Researcher: The target is a polyketide cyclase from Actinomycetes.

Target sequence: MSADVTATGRREIRDGVAHVVLERTFAAPIDAVWAAITEPSRLERWIGTWAGDPADGVVEFRMTAEGEDVESERFSILECDPPRRLVVESASPGGDGVDDVWRLELDLAETDGTTTLTFAQGLPRPDSAENVGPGWEYYLDRLVAAEAGRGVAGVEWDAYHPALASSYEAMFRD

Starting minibinder sequence: SVRRLQSLAKQVFRAAERGESNFEELVRAFEEELEALRAAGQVTMAVRFIYESYESIVKEARQ

Modelled complex:
């Protein structure tokens, strides 16, 4: 088994904005993977949980993978087409009157009992790729481990950063 | 802001790699910015991605 962590993501230009795109596959039906990315208790196995009423178009997310005393962050639900597509967005003040926006796009497709998750995030500031890329490599590997029944303890942040930072920086330099 | 925090993290990393004399000044500036974000309730996912990278780098550089 290879011990090397290498970048699995790619750059794609969508609507003039560079996106980091990552894919993962699951030996599971699409509804099981959908539950893992949308249900509060399932999501908490790998990244965090949420509260509120999705019918309001917004939920309060807490990144509980980082600990018990984490702040909530509002995520707007821009698209939700079960079991195939979820688009959520968080915005925070940028300090100069311009919001810092994180729009996360998740798509699922099932073929022959295998489900593929495609994750995409737009990076209007390409220099954020050196943190965003490794971060999503880490959390998506936690998702895979959780869905395989292995738990997430074996997925350690230090394997991803700074190890992958230069790969993602180079990917978005052009 | 998240943008300022990221800029400071990058400067800390470069100062650590190059052994620059302003390393500790940059560390203090980063931590002040993080504390301001925490006081404002703005420790978002974006901030946490930056902070996780920063913590490991500073610990190693101080050895």
């Amino acid at each position: 088994m290879s011990a090397d962590v290498t970048a699995t993501g790619r750059r794609e230009i969508r609507d003039g904005v560079a996106h980091v795109v990552l894919e993962r596959t699951f030996a599971a039906p699409i509804d099981a993977v959908w539950a893992a990315i949308t249900e509060p208790s399932r999501l908490e196995r790998w990244i965090g949980t949420w509260a509120g009423d999705p019918a309001d178009g917004v939920v309060e997310f807490r990144m509980t993978a980082e600990g018990e005393d984490v702040e909530s962050e509002r995520f707007s639900i821009l698209e939700c087409d079960p079991p195939r597509r979820l688009v959520v967005e968080s915005a925070s003040p940028g300090g100069d009157g311009v919001d810092d926006v994180w729009r996360l796009e998740l798509d699922l497709a099932e073929t022959d009992g295998t489900t593929t998750l495609t994750f995409a995030q737009g990076l209007p500031r390409p220099d954020s790729a050196e943190n965003v890329g490794p971060g999503w490599e880490y959390y998506l590997d936690r998702l895979v481990a959780a869905e395989a029944g292995r738990g997430v303890a074996g997925v350690e942040w230090d394997a991803y950063h700074p190890a992958l930072a230069s790969s993602y920086e180079a990917m978005f330099r052009d | 802001s998240v943008r300022r925090l990221q800029s400071l993290a990058k400067q800390v990393f470069r100062a650590a790699e190059r052994g620059e004399s302003n390393f500790e000044e940059l560390v203090r500036a980063f931590e002040e910015e993080l504390e301001a974000l925490r006081a404002a309730g703005q420790v978002t996912m974006a901030v946490r991605f930056i902070y996780e990278s920063y913590e490991s780098i500073v610990k190693e550089a101080r050895q």

Modeller: All structures and mutation effects here are inferred from computed predictions rather than measured.

Researcher: Are Gln6Leu and Ala46Gln together likely to make the binder stickier toward the target?

Modeller: Yes, likely stickier, and this becomes the current lead. In helix 1, Leu6 trades hydrogen bonds to target Arg125 and Asp127 for packing against Asp127 and Ser128. In helix 3, Gln46 keeps alanine's contact with target Trp102 and adds hydrogen bonds to Ser92 and Asp100. This trial cannot apportion the credit.

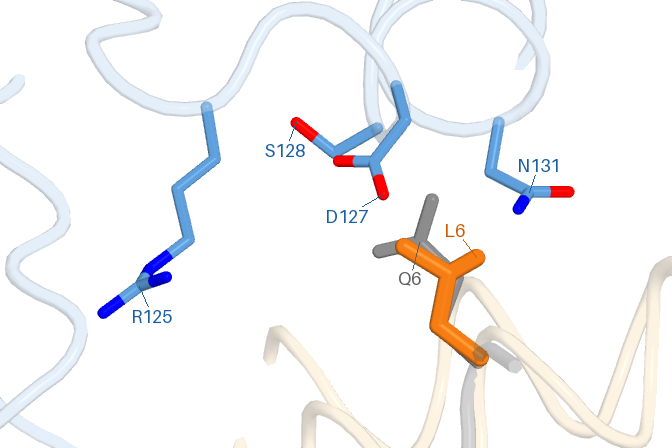
Gln6Leu, with the old side chain gray, the new one orange, and target Arg125, Asp127 and Ser128 blue. The close-ups each come from a single predicted structure, whose polar contacts are dashed; the text counts only contacts that most of the models share.

Researcher: How is a variant with Met45Gly and Gln46Arg predicted to bind compared with the current lead?

Modeller: Far more weakly, in the prediction. Met45, in helix 3, nestles among target Phe61, Met63, Phe75, Trp102 and Trp136, a hydrophobic pocket that glycine leaves empty. Arg46 gains a salt bridge to target Glu73. The vacant pocket is a plausible cause, though neither mutation is isolated.

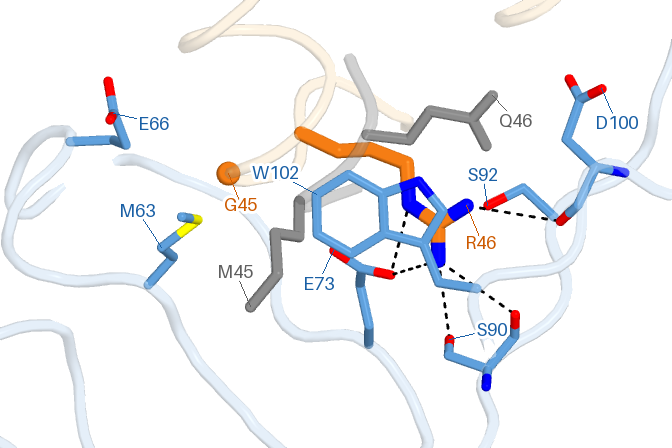
Met45Gly and Gln46Arg with target Met63, Glu73 and Trp102.

Researcher: Does Thr44Arg sacrifice predicted binding strength?

Modeller: Yes, a large loss is predicted. Thr44, in the loop before helix 3, touches target Glu73 and hydrogen-bonds to Ser92. Arginine keeps only the Glu73 contact and the binder shifts, suggesting that a long side chain fits poorly here.

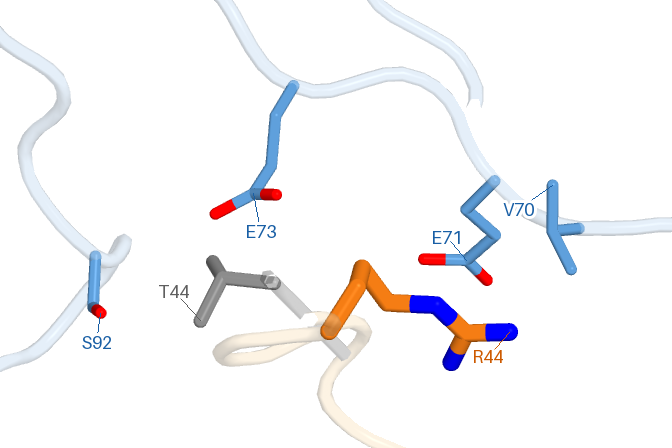
Thr44Arg with target Glu71, Glu73 and Ser92.

Researcher: Are Arg3Glu and Leu6Tyr likely to make the binder stickier?

Modeller: No, likely less sticky. In helix 1, Glu3 loses arginine's salt bridge to target Asp96. Tyr6 replaces leucine's packing against target Asp127 and Ser128 with a hydrogen bond to the Asp127 backbone. Reversing a charge beside an acidic loop probably hurts, but either mutation could contribute.

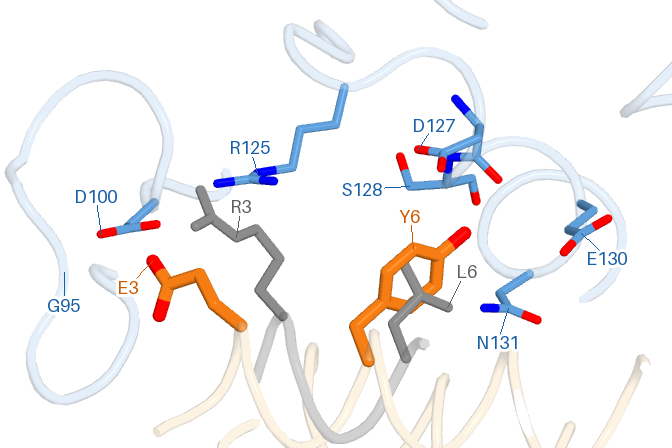
Arg3Glu and Leu6Tyr with target Arg125, Asp127 and Ser128.

Researcher: Describe the modelled binding of Arg48Tyr against the current lead.

Modeller: It is predicted to be far weaker. Arg48, in helix 3, lies against target Met63, Glu66 and Val70. A rigid ring may not suit the space a flexible chain occupies, but the variant cannot be placed reliably, so its contacts are unknown.

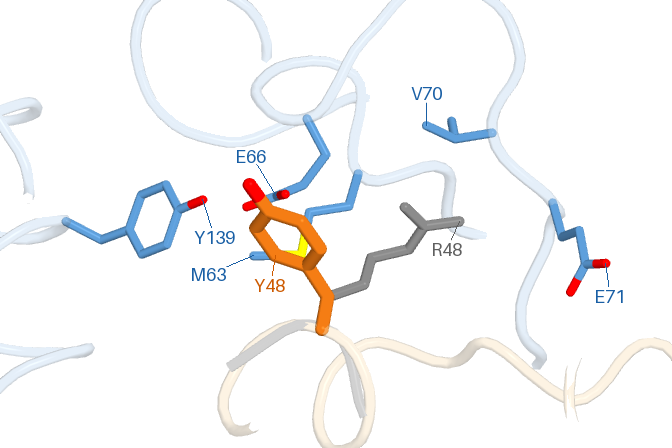
Arg48Tyr laid onto the current lead's pose, with target Met63, Glu66 and Val70.

Researcher: Is Phe49Met expected to cost binding strength?

Modeller: Yes, the predicted cost is large. From helix 3, Phe49 contacts target Met63, Trp102, Val132, Gly135, Trp136 and Tyr139. Methionine misses Met63 and Val132, so this aromatic pocket seems to need the ring's shape as well as its hydrophobicity.

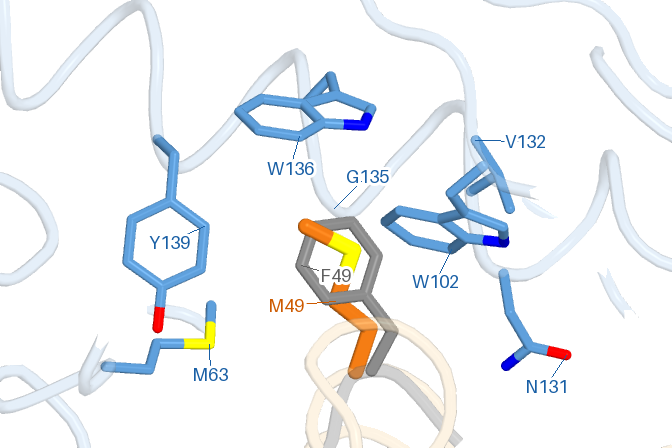
Phe49Met with target Met63, Trp102, Val132, Trp136 and Tyr139.

Researcher: Are Gln46His and Ile50Asp likely to give a stickier binder?

Modeller: No, likely far less sticky. In the current lead, Gln46 hydrogen-bonds to target Ser92 and Asp100, while Ile50, a turn along helix 3, only grazes target Asn131. The variant has no dependable placement, so contacts cannot explain the loss or assign it to one mutation.

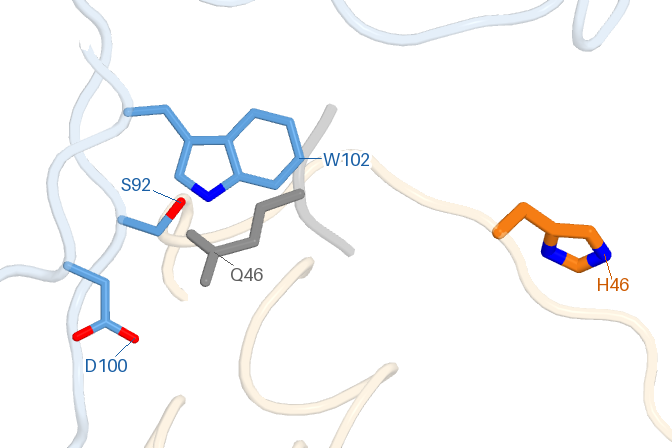
Gln46His laid onto the current lead's pose, with target Ser92, Asp100 and Trp102.

Researcher: How does Glu60Leu compare with the current lead?

Modeller: It is predicted to bind more tightly and is carried forward. Glu60, near the end of helix 3, has no lasting target contact, whereas leucine rests against target Pro162. Covering that nonpolar ring probably extends the interface.

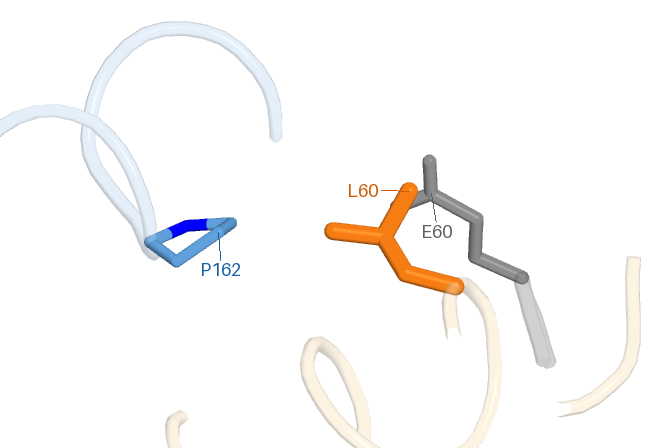
Glu60Leu with target Pro162.

Researcher: Does Ala9Tyr sacrifice predicted strength?

Modeller: No, predicted strength improves, and the mutation joins the current lead. Ala9, in helix 1, makes no consistent contact with the target. Tyrosine reaches target Glu130 and His161 and hydrogen-bonds to the histidine, apparently spanning a gap that alanine leaves open.

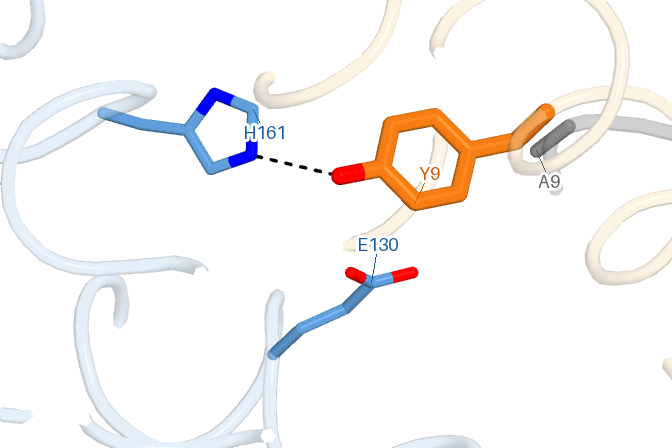
Ala9Tyr with target Glu130 and His161.

Researcher: Are Gln46Ala and Glu52Pro likely to make it stickier?

Modeller: No, likely far less sticky. Ala46 drops the hydrogen bonds to target Ser92 and Asp100. Pro52 stays against target Trp157 but loses contact with Glu66. Although that removes a close pairing of negative charges, proline may distort helix 3. This trial alone cannot separate the two mutations.

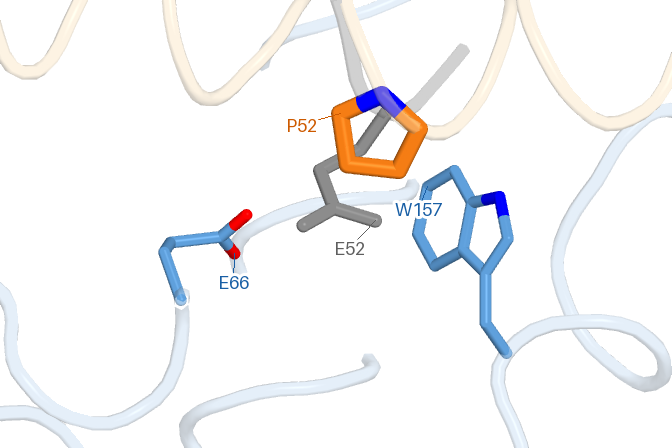
Glu52Pro with target Glu66 and Trp157.

Researcher: Describe how Gln46Ala alone compares with the current lead.

Modeller: It is predicted to bind about as well, and the current lead keeps Gln46. Alanine still touches target Trp102, so the hydrogen bonds to Ser92 and Asp100 appear dispensable. That points to Glu52Pro as the problem in the previous trial. It also hints that Gln6Leu drove the first gain, though the surrounding sequence has since changed.

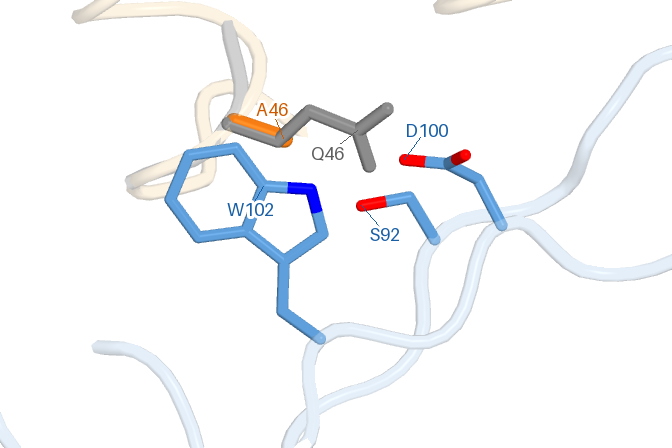
Gln46Ala with target Ser92, Asp100 and Trp102.

Researcher: Do Lys10Arg and Ser53Tyr give up modelled binding strength?

Modeller: Yes, modelled strength falls. In helix 1, Arg10 forms a salt bridge with target Asp127 in place of lysine's with Glu130. In helix 3, Ser53 touches only target His161, while tyrosine also reaches Asn131, Gly135 and Trp157. However, binder Tyr9 loses its packing against that histidine, and binder Ser56 its hydrogen bond to it. Crowding is possible, but the two effects are not separated.

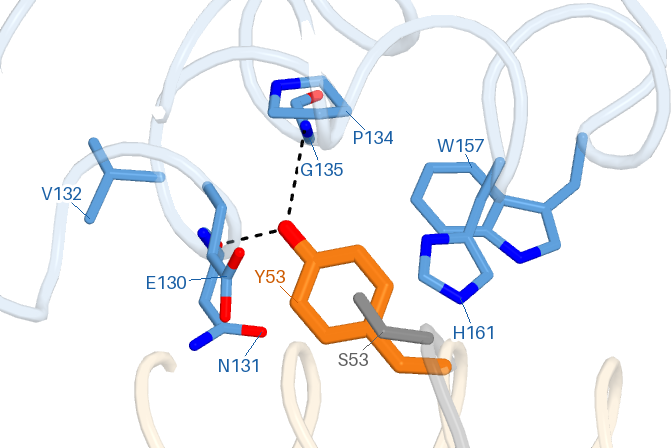
Ser53Tyr with target Asn131, Gly135, Trp157 and His161.

Researcher: Is Phe49Tyr likely to make the binder stickier?

Modeller: No, likely far less sticky. The binder shifts, and of phenylalanine's pocket partners, tyrosine retains only target Trp102. The pocket probably cannot accommodate the added polar hydroxyl. Together with the methionine result, this suggests a close fit to phenylalanine.

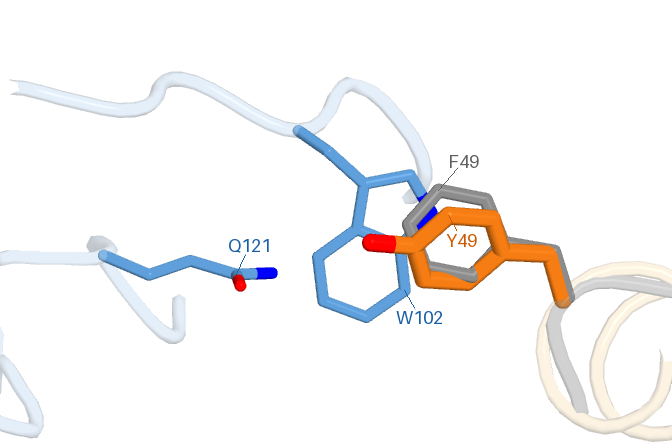
Phe49Tyr, with the old binder laid onto the new pose, beside target Trp102 and Gln121.

Researcher: How does Gln46Glu compare with the current lead?

Modeller: It is expected to bind more weakly. Glutamate stays against target Trp102, but hydrogen-bonds to Trp102 and Ser128 instead of Ser92 and Asp100. Since alanine is tolerated without the original bonds, the likelier cause is a negative charge near target Asp100.

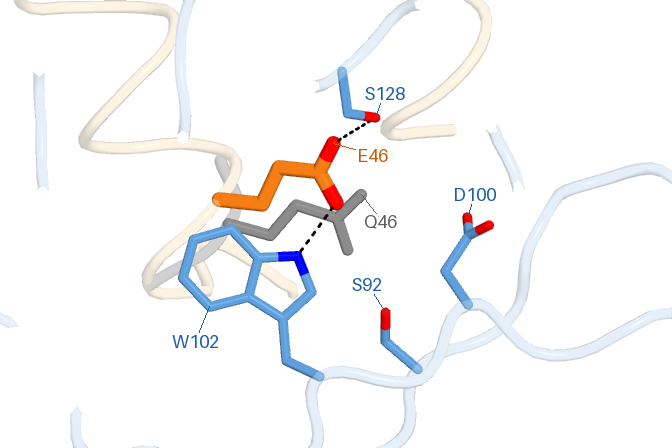
Gln46Glu with target Ser92, Asp100, Trp102 and Ser128.

Researcher: Does Phe13Thr sacrifice predicted strength?

Modeller: No, predicted strength is roughly preserved, though the mutation is not carried forward. Phe13, in helix 1, leans on target Pro162, while threonine has no persistent partner. Either that contact matters little, or a new hydrogen bond from binder Tyr9 to target Glu130 compensates.

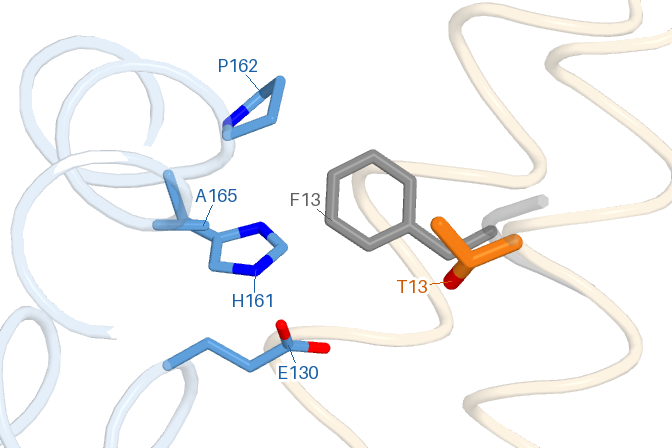
Phe13Thr with target Glu130, His161 and Pro162.

Researcher: Is Lys10Asn likely to give a stickier binder?

Modeller: No, likely less sticky. Lys10 hydrogen-bonds to the backbone of target Asp127 and forms a salt bridge with Glu130. The shorter, neutral asparagine bonds to Asp127 but loses the bridge. The Arg10 variant also lacks it, which supports a role for the Glu130 pairing.

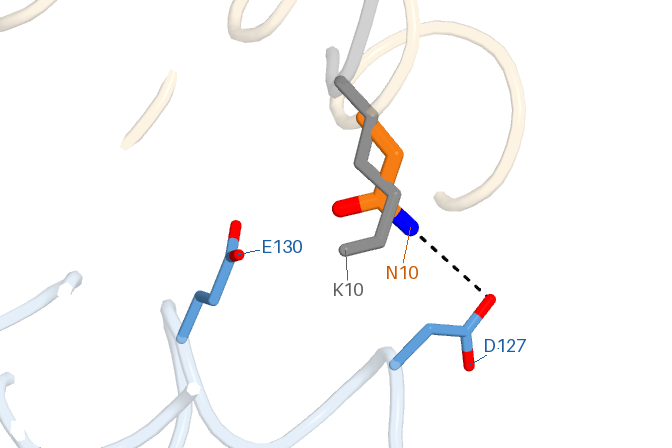
Lys10Asn with target Asp127 and Glu130.

Researcher: Describe the predicted binding of Ile57Trp against the current lead.

Modeller: It is computed to be far weaker. Both side chains contact target His161 and Pro162 from helix 3, so their own contacts do not explain the drop. Binder Tyr9 no longer packs against that histidine, hinting that the bulky ring disturbs its neighbours.

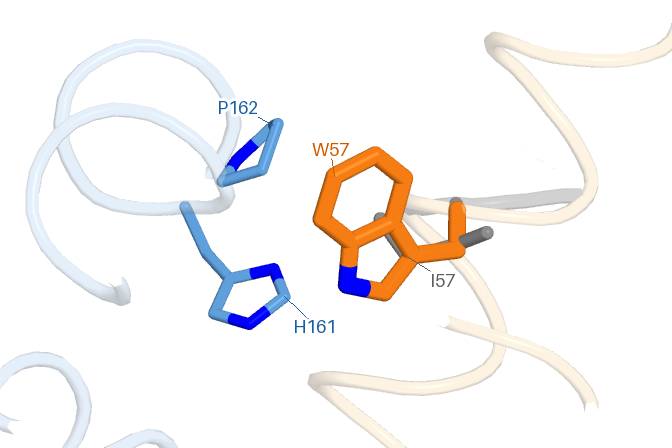
Ile57Trp with target His161 and Pro162.

Researcher: Which design is best overall?

Modeller: The one carrying Gln6Leu, Ala9Tyr, Ala46Gln and Glu60Leu. It is predicted to bind far better than the starting design, with a confidently modelled interface.

Final sequence: SVRRLLSLYKQVFRAAERGESNFEELVRAFEEELEALRAAGQVTMQVRFIYESYESIVKLARQ

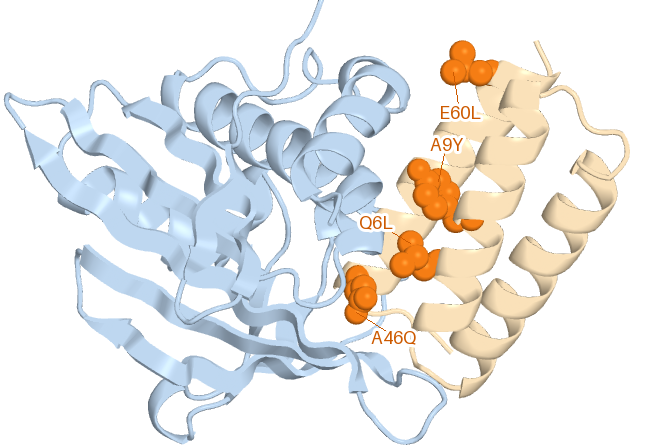
The final complex, with the target pale blue, the binder pale orange, and Gln6Leu, Ala9Tyr, Ala46Gln and Glu60Leu as orange spheres.

Researcher: What does this target want from a binder?

Modeller: The predictions favor a hydrophobic core, with binder Phe49 and probably Met45 filling the pocket around target Trp102 and Trp136, flanked by a compact Thr44 and a flexible Arg48 on the binder. They favor positive charges facing acidic patches: Lys10 toward target Glu130, and probably Arg3 toward target Asp96 and Asp100. Gains come from added packing, with Tyr9 against target His161, Leu60 against target Pro162, and probably Leu6 against target Asp127 and Ser128.

Binder position 13 tolerates threonine, and position 46 accepts glutamine or alanine but does worse with glutamate. The predictions disfavor methionine or tyrosine at 49, arginine at 44, tyrosine at 48, asparagine at 10 and tryptophan in place of Ile57. On the less direct evidence of paired mutations, they also disfavor glycine at 45 and proline within helix 3.